Engineer: The target comes from the transcription-repair coupling factor of Gammaproteobacteria: MDNTYLTTSELSKRIKYDERVIREQLKDSVLFEGVHYIRPFGGRKILFIWERVEEEMLSGVSMQSLITGL

The starting binder is an antibody Fv: VH: QVQLVQSGAEVKKPGASVKVSCKASGYTFTKYGIHWVRQAPGQGLEWIGYIRPSNGDTYYNQKFKNRVTMTRDTSTSTAYMELSRLRSEDTAVYYCARWEFRYDRGVAVLAIWGQGTTLTVSS VL: DIQMTQSPSSLSASVGDRVTITCKASQSLLFDGTNYLNWYQQKPGKAPKLLIYAASSLQSGVPSRFSGSGSGTDFTLTISPVQAEDFATYYCQQTVSPQQTFGAGTKLELK

This is the structural model for those sequences.
């Protein structure tokens, strides 16, 4: 089974979090590089791994509740 | 059919421990968090904590964190909650419930519940 | 911890009445335009049943006589018209914090 890779905009549409919230509050606080997203060719582009993000959403707390110091 | 089936009623003395089981069926057990909620006679609902079955990570209500241990056995699709140093105030019905996500609003809910396990703590 | 205060603690109603139950949170439950507030119904001897999520969205299979409203700290569950099967206890729940909390409940009784 291949992973589903999503841009920030595509992820935003699936989970109903604003793109700004994803980039500024979820990334690197709840969703981590090498776990939930990758940077193709080491560049600035970010692709989220849908299956890993969904696993986080179903883990037992709301994702926004894990944001600290924002 | 997605189901959570809990172990039977327990009677314990103060100071003892209890371990309640919650067997999942009809879905991939490791995909969804399992929460535990209790209800003392005539009282409201009290959240105890959850376990992430894929890796065993837990998060406990601060009230219980020194007395509760949540575990799981992925080979039997069963979550467990153990409560130690029981007091009469621990007399309650204990529920397990599955954490679910509502994609239309971006929120999570407890939609699938076990039938409850009655614990009586008395001398 | 976020305190969830429900009122009234109990009320009596007749079939056909309009009933309003309130839930007040000690902190805002609003994040990114969404309220992290759910409503559950519980009948004696039964597990709770989800009615409403995100303050106002009706769970599948729940009759449209149930509705939710409110935002931030103040929320309302409305049942109109009350049916015989609606006599039960109702709980609000916040999930905006990892330390999840329920209100103390509102018991709806037949007058």
């Amino acid at each position: 089974m291949d992973n589903t890779y999503l841009t920030t905009s595509e992820l935003s549409k699936r989970i109903k979090y604003d793109e700004r919230v994803i980039r500024e509050q979820l990334k690197d606080s709840v969703l981590f590089e090498g776990v939930h997203y990758i940077r193709p060719f080491g560049g600035r582009k970010i692709l989220f791994i849908w299956e890993r993000v969904e696993e986080e959403m179903l883990s037992g707390v709301s994702m926004q509740s894990l944001i600290t110091g924002l | 059919q997605v189901q959570l089936v809990q172990s039977g009623a327990e009677v314990k003395k103060p100071g003892a421990s209890v371990k309640v089981s919650c067997k999942a069926s009809g879905y991939t057990f490791t995909k969804y968090g399992i929460h535990w909620v209790r209800q003392a006679p005539g009282q409201g609902l009290e959240w105890i904590g959850y376990i992430r079955p894929s890796n065993g990570d837990t998060y406990y209500n601060q009230k219980f964190k020194n007395r509760v241990t949540m575990t799981r056995d992925t080979s039997t699709s069963t979550a467990y909650m153990e409560l130690s140093r029981l007091r009469s105030e621990d007399t309650a019905v204990y529920y397990c419930a599955r954490w679910e996500f509502r994609y239309d609003r971006g929120v999570a809910v407890l939609a699938i519940w076990g039938q409850g396990t009655t614990l009586t703590v008395s001398s | 911890d976020i305190q969830m205060t429900q009122s009234p603690s109990s009320l009596s109603a007749s079939v056909g009445d309009r009933v309003t139950i309130t839930c007040k949170a000690s902190q805002s439950l609003l994040f990114d335009g969404t309220n992290y507030l759910n409503w559950y119904q519980q009948k004696p001897g039964k597990a709770p049943k989800l009615l409403i999520y995100a303050a106002s969205s009706l769970q599948s299979g729940v009759p449209s006589r149930f509705s939710g409203s409110g935002s931030g700290t103040d929320f309302t569950l409305t049942i109109s018209p009350v049916q015989a099967e609606d006599f039960a206890t109702y709980y609000c729940q916040q999930t905006v914090s990892p330390q999840q909390t329920f209100g103390a409940g509102t018991k709806l009784e037949l007058k």

Where do they meet?

Analyst: Mostly along the target's stretch from Glu54 to Ser65. The heavy chain covers a helix bearing acidic Glu54, Glu55 and Glu56 and hydrophobic Met57 and Leu58, then the loop at Gly60. The light chain meets the target around Gln64 and at a patch formed by Tyr17, Asp18 and Val21. Numbering runs sequentially along each chain, without an antibody scheme. Every structure and effect on binding here is a prediction, presumably a reasonable guess, and none is measured.

Engineer: What does light Phe31→Leu, in CDR-L1, do?

Analyst: It gives a poorer predicted binder than the start. Phenylalanine rests against the target's Tyr17, Val21 and Gln64, bridging the two parts of the site. The mutant has no reliable placement, but leucine may be too small to span them.

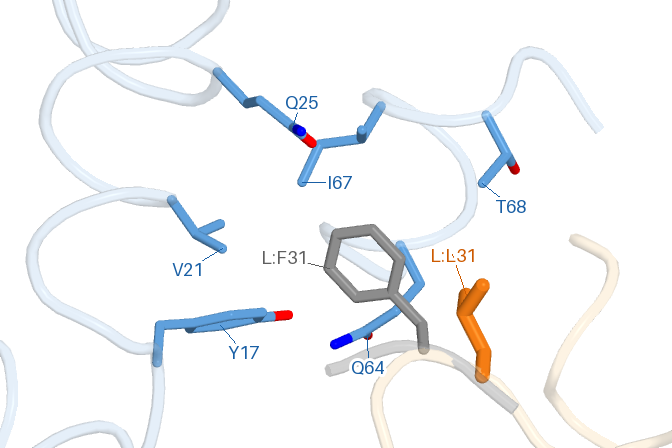
Light Phe31→Leu, with the old side chain gray, the new one orange, and target residues including Tyr17, Val21 and Gln64 blue. In every panel, a dashed line is a polar contact in that particular model; some don't hold up in repeat predictions, and the text doesn't count them.

Engineer: And next door, light Asp32→Asn?

Analyst: The calculation disfavors it. Aspartate hydrogen-bonds to the backbone of target Asp18 and touches target Val21, although it sits near Asp18's negative charge. Neutral asparagine would remove that repulsion, yet its complex is uncertain, so the contacts leave the result unexplained.

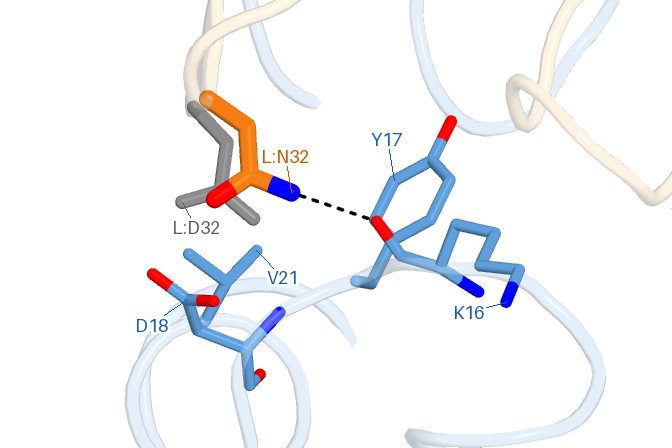
Light Asp32→Asn beside target Lys16, Tyr17, Asp18 and Val21.

Engineer: How about heavy Trp99→Leu, in CDR-H3?

Analyst: This mutant is a poorer predicted binder. Tryptophan donates a hydrogen bond to the backbone of target Met57 and lies against the target's Leu58, Gly60 and Val61. No dependable arrangement emerges for leucine, which lacks both the donor and the broad ring. Either loss could matter.

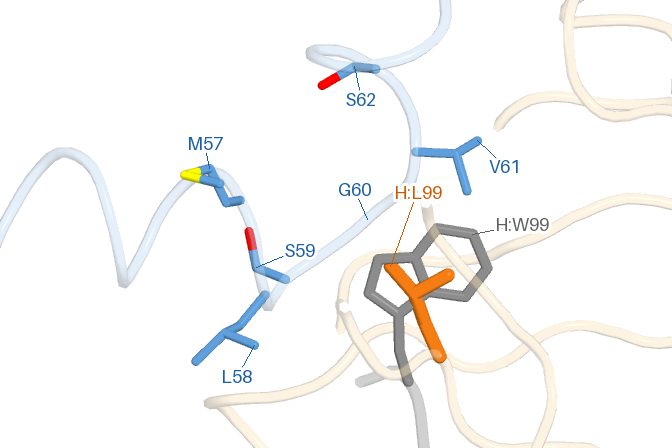
Heavy Trp99→Leu with the target stretch from Met57 to Ser62.

Engineer: What happens with heavy Gly33→His, in CDR-H1?

Analyst: It is disfavored by the calculation. Glycine makes a backbone-to-backbone hydrogen bond with target Leu58, which brings the main chains close together. The mutant's contacts are unresolved, but a side chain here plausibly interferes with that approach or with the loop's shape.

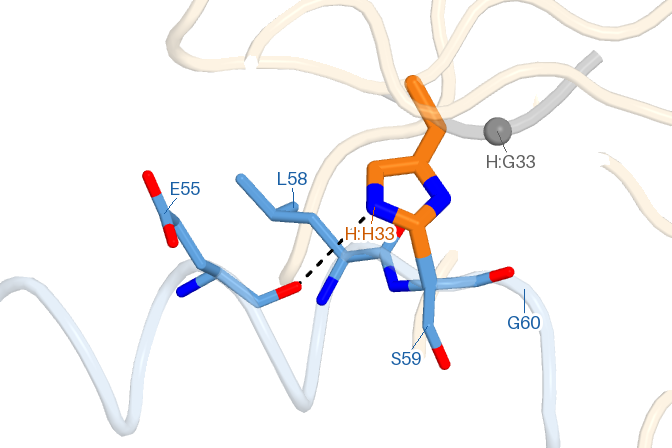
Heavy Gly33→His near target Glu55, Leu58, Ser59 and Gly60.

Engineer: And heavy Lys31→Tyr, in the same loop?

Analyst: Predicted binding is poorer. Lysine forms a salt bridge with target Glu54 while leaning on target Leu58. Tyrosine could offer a nonpolar surface but no positive charge, so the missing salt bridge is a likely cause, though the modelled complex is too uncertain to confirm it.

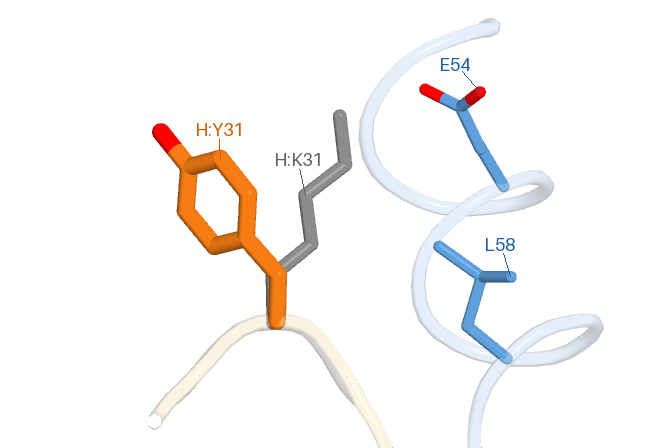
Heavy Lys31→Tyr with target Glu54 and Leu58.

Engineer: What about a positive charge one position along, heavy Tyr32→Arg?

Analyst: The calculation disfavors that substitution. The tyrosine ring sits against target Leu58, a hydrophobic partner with nothing to offer a charge. Arginine cannot be placed with confidence, and it presumably covers the leucine less well.

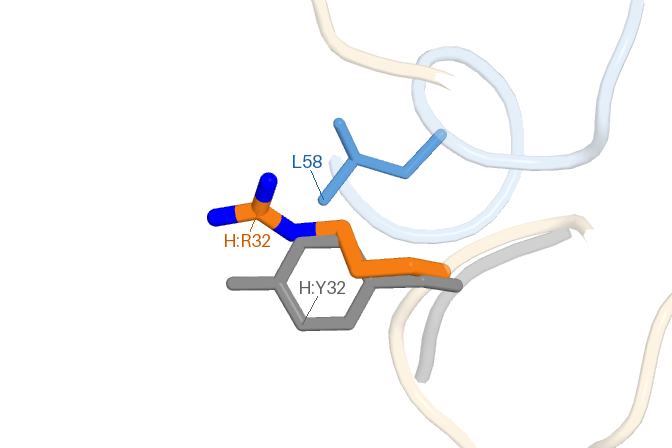
Heavy Tyr32→Arg beside target Leu58.

Engineer: How does heavy Tyr32→Lys fare?

Analyst: It too is a poorer predicted binder than the start, with no trustworthy contacts to replace the ring's packing on target Leu58. Both flexible cations lose out, suggesting that this position prefers an aromatic surface despite the acidic helix nearby.

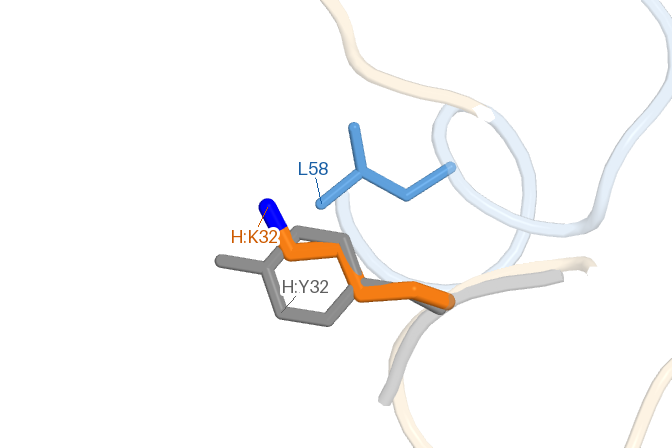
Heavy Tyr32→Lys beside target Leu58.

Engineer: In CDR-H2, what does heavy Ser54→Asp do?

Analyst: Predicted binding is about unchanged, so the start remains the current lead. Serine hydrogen-bonds to target Glu55, whereas aspartate finds no lasting partner. Elsewhere, heavy Tyr50 loses contact with target Ser59, heavy Trp99 gains target Ser62, and light Phe31 gains target Ile67. The serine's bond appears dispensable, or the shifts offset its loss.

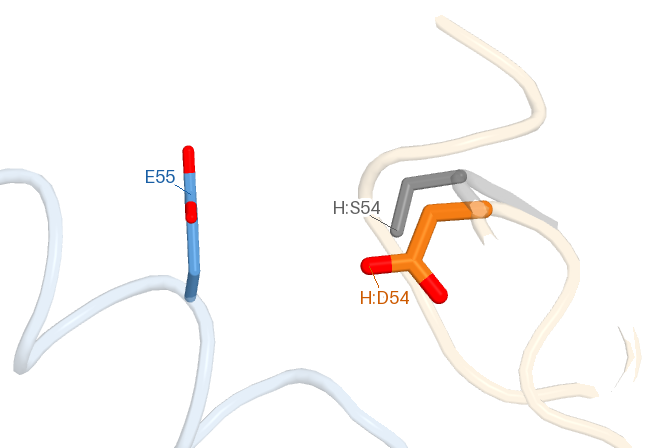
Heavy Ser54→Asp with target Glu55.

Engineer: And removing a hydroxyl in CDR-H3, with heavy Tyr103→Phe?

Analyst: That is disfavored by the calculation. Tyrosine nestles against the target's Trp50, Glu54 and Met57 and hydrogen-bonds to Glu54. The mutant's binding geometry is unclear, but since the ring is retained, the hydroxyl's bond is the probable loss.

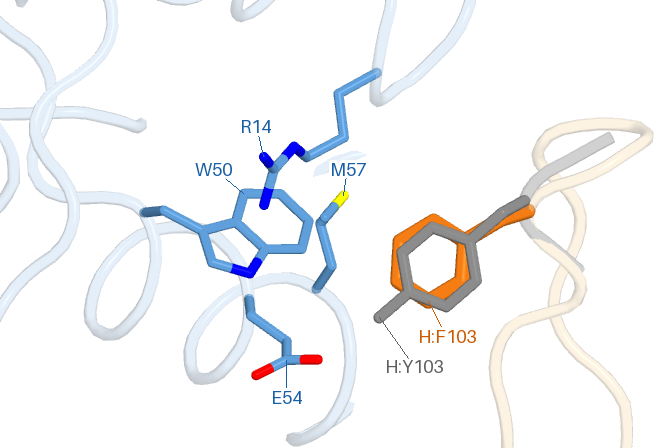
Heavy Tyr103→Phe among target Arg14, Trp50, Glu54 and Met57.

Engineer: Further along that loop, what about heavy Gly106→Asn?

Analyst: It makes a poorer predicted binder. Glycine only grazes the target's Ile15, Lys16 and Tyr17, and the asparagine mutant yields no convincing complex. There may be little room for a side chain, or the loop may need glycine's backbone freedom.

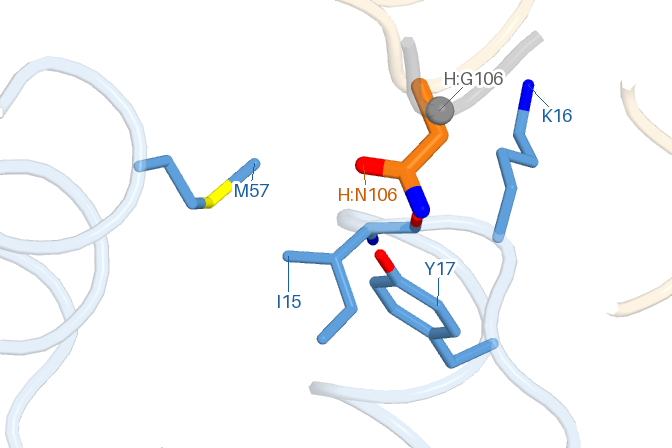
Heavy Gly106→Asn near target Ile15, Lys16, Tyr17 and Met57.

Engineer: And adding a hydroxyl in CDR-H3, with heavy Phe101→Tyr?

Analyst: That is favored by the calculation and becomes the current lead. The ring keeps phenylalanine's contact with target Met57, and tyrosine adds a hydrogen bond to the backbone of target Ile15. Tying the two target segments together probably explains the gain, which comes even though heavy Ser54 loses its bond to target Glu55.

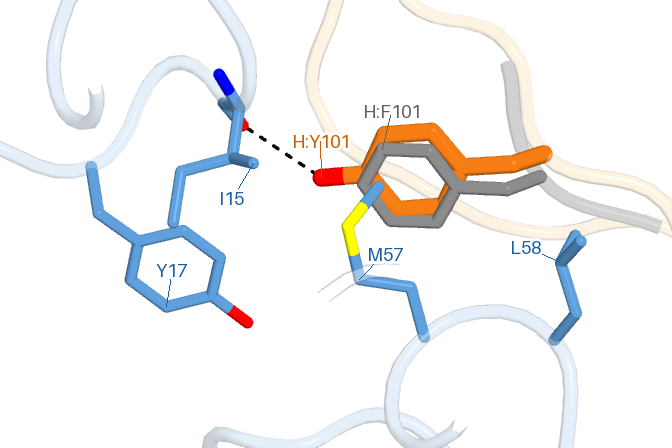
Heavy Phe101→Tyr among target Ile15, Tyr17, Met57 and Leu58.

Engineer: With heavy Tyr101 carried forward, what does heavy His35→Tyr do in CDR-H1?

Analyst: The mutant is a far poorer predicted binder than the current lead. Histidine fits against target Gly60 and hydrogen-bonds to its backbone. Tyrosine's position is not established, but its longer side chain probably overshoots that bond and crowds the target loop.

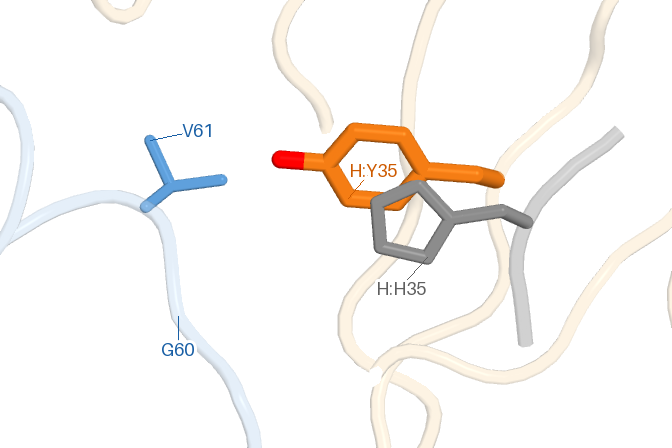
Heavy His35→Tyr beside target Gly60 and Val61.

Engineer: Back in CDR-H3, how about heavy Gly106→Leu?

Analyst: The calculation strongly disfavors it. Where glycine brushes the target from Ile15 to Tyr17, leucine gives no reliable picture. A polar and a hydrophobic replacement both do worse, which points toward space or backbone shape as the constraint.

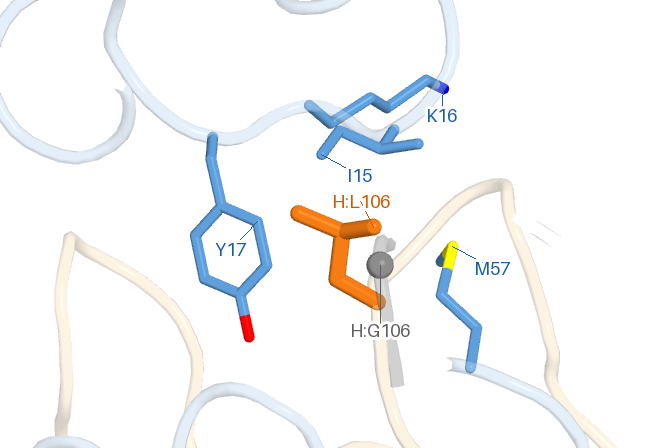
Heavy Gly106→Leu near target Ile15, Lys16, Tyr17 and Met57.

Engineer: What does light Asp32→Asn do on the current lead?

Analyst: It is again a poorer predicted binder, now with readable contacts. Asparagine still touches target Asp18, but its hydrogen bond moves from that residue's backbone to the backbone of target Lys16, and packing on target Val21 disappears. Heavy Arg52 gains a bond to target Ser59. Aspartate's original contacts seem to be worth more than relief from the like charge.

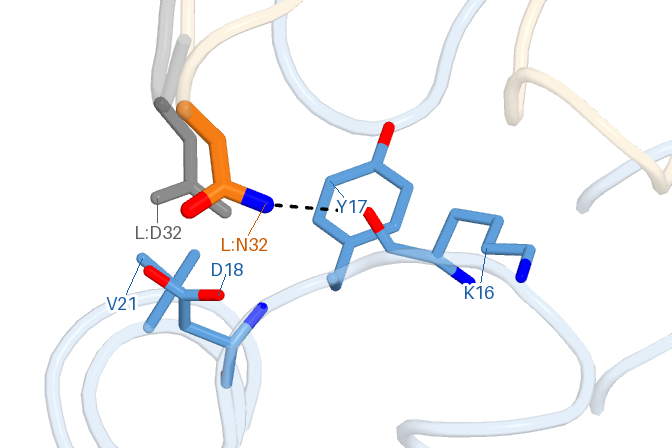
Light Asp32→Asn with target Lys16, Tyr17, Asp18 and Val21.

Engineer: And light Thr34→Asn, also in CDR-L1?

Analyst: This is a better predicted binder, and the substitution joins heavy Tyr101 in the current lead. Threonine has no consistent target contact, while asparagine hydrogen-bonds to the backbone of target Lys16, plausibly because its amide reaches farther. Heavy Tyr101 also settles against target Ile15, so part of the benefit may be indirect.

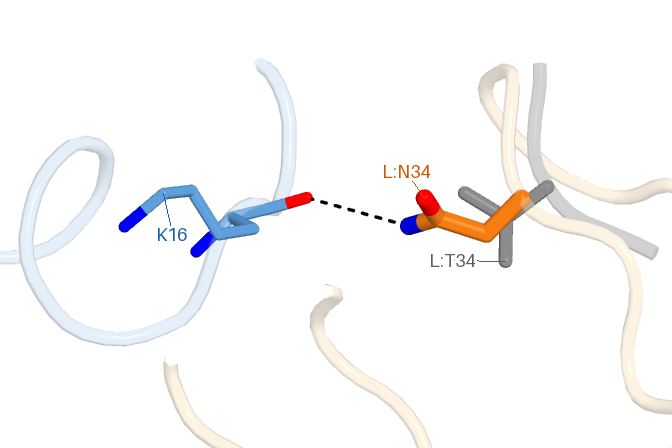
Light Thr34→Asn beside target Lys16.

Engineer: Returning to CDR-H1, what about heavy Gly33→Ala?

Analyst: It is strongly disfavored by the calculation. Alanine keeps the backbone bond to target Leu58 and adds contact with target Ser59. Light Gln100 gains a bond to the backbone of target Gly60, while heavy Tyr103 loses a backbone hydrogen bond with target Lys16. Those changes do not readily explain so large a drop. Taken with histidine, the result suggests that even a methyl disturbs the fit or the loop's conformation.

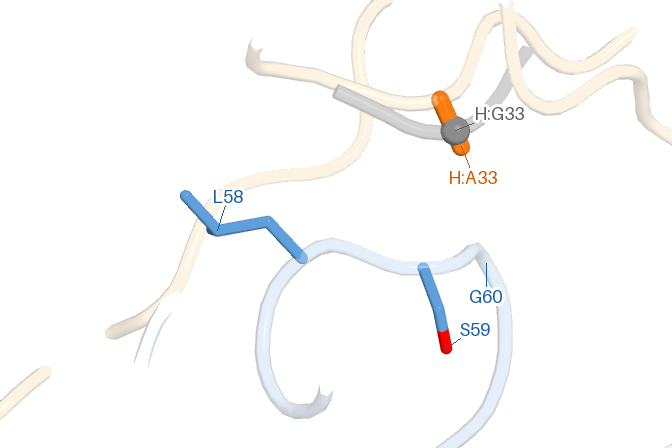
Heavy Gly33→Ala with target Leu58, Ser59 and Gly60.

Engineer: What happens with light Pro98→Arg, in CDR-L3?

Analyst: The calculation favors it, making it the current lead. Proline touches target Ser65, whereas arginine lies against the target's Val61 and Leu66 and forms a backbone-to-backbone hydrogen bond with target Leu70. Light Phe31 gains contact with target Thr68, and light Val96 with target Leu70. In exchange, light Asn34 loses its bond to target Lys16, and light Tyr36 loses its bond to target Tyr17 and its packing on target Ser62. No salt bridge appears, so the gain probably comes from the long side chain's packing and a backbone freed from proline's ring.

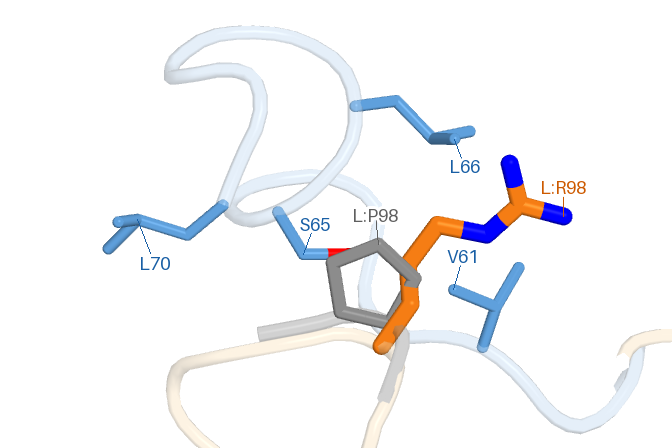
Light Pro98→Arg among target Val61, Ser65, Leu66 and Leu70.

Engineer: Which design ranks highest overall?

Analyst: The one combining heavy Phe101→Tyr, light Thr34→Asn and light Pro98→Arg. It is a far better predicted binder than the start, with a confidently modelled interface. Its sequence is: VH: QVQLVQSGAEVKKPGASVKVSCKASGYTFTKYGIHWVRQAPGQGLEWIGYIRPSNGDTYYNQKFKNRVTMTRDTSTSTAYMELSRLRSEDTAVYYCARWEYRYDRGVAVLAIWGQGTTLTVSS VL: DIQMTQSPSSLSASVGDRVTITCKASQSLLFDGNNYLNWYQQKPGKAPKLLIYAASSLQSGVPSRFSGSGSGTDFTLTISPVQAEDFATYYCQQTVSRQQTFGAGTKLELK

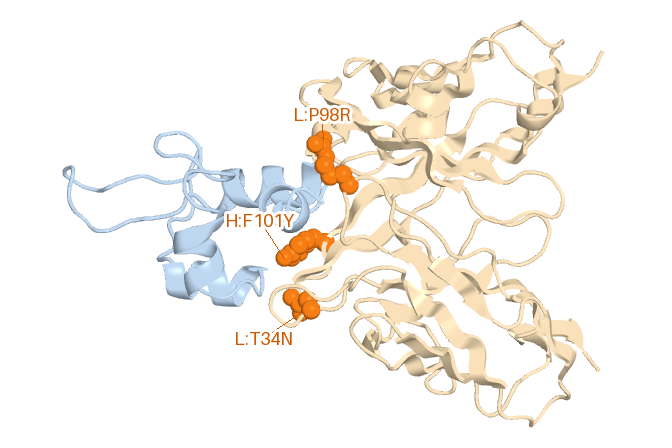
The final complex, with the target pale blue, the binder pale orange, and the side chains that differ from the start as orange spheres.

Engineer: So what does this target want from a binder?

Analyst: The predictions favor aromatic cover over the target's Met57 and Leu58, supplied by heavy Tyr32, Trp99, Tyr101 and Tyr103, with the latter three also making hydrogen bonds. Positive side chains meet the acidic helix, heavy Lys31 at target Glu54 and heavy Arg52 at target Glu56, though no mutant tests the arginine. Compact heavy His35 suits the backbone at target Gly60, and glycine is preferred at heavy 33 and 106.

On the light chain, they favor an aromatic ring at 31, aspartate at 32 despite the neighboring like charge, and arginine over proline at 98, reaching the target's hydrophobic tail. Asparagine at light 34 is favored when introduced, though its bond is absent from the final model. Each favored substitution adds a hydrogen bond to the target's backbone, but such a bond is no guarantee when it displaces existing contacts.

The predictions argue against shrinking the rings at light 31 and heavy 99 to leucine, putting a cation at heavy 32, or removing the charge at heavy 31 or the hydroxyl at heavy 103. The largest predicted penalties come from added bulk at heavy 33, 35 and 106.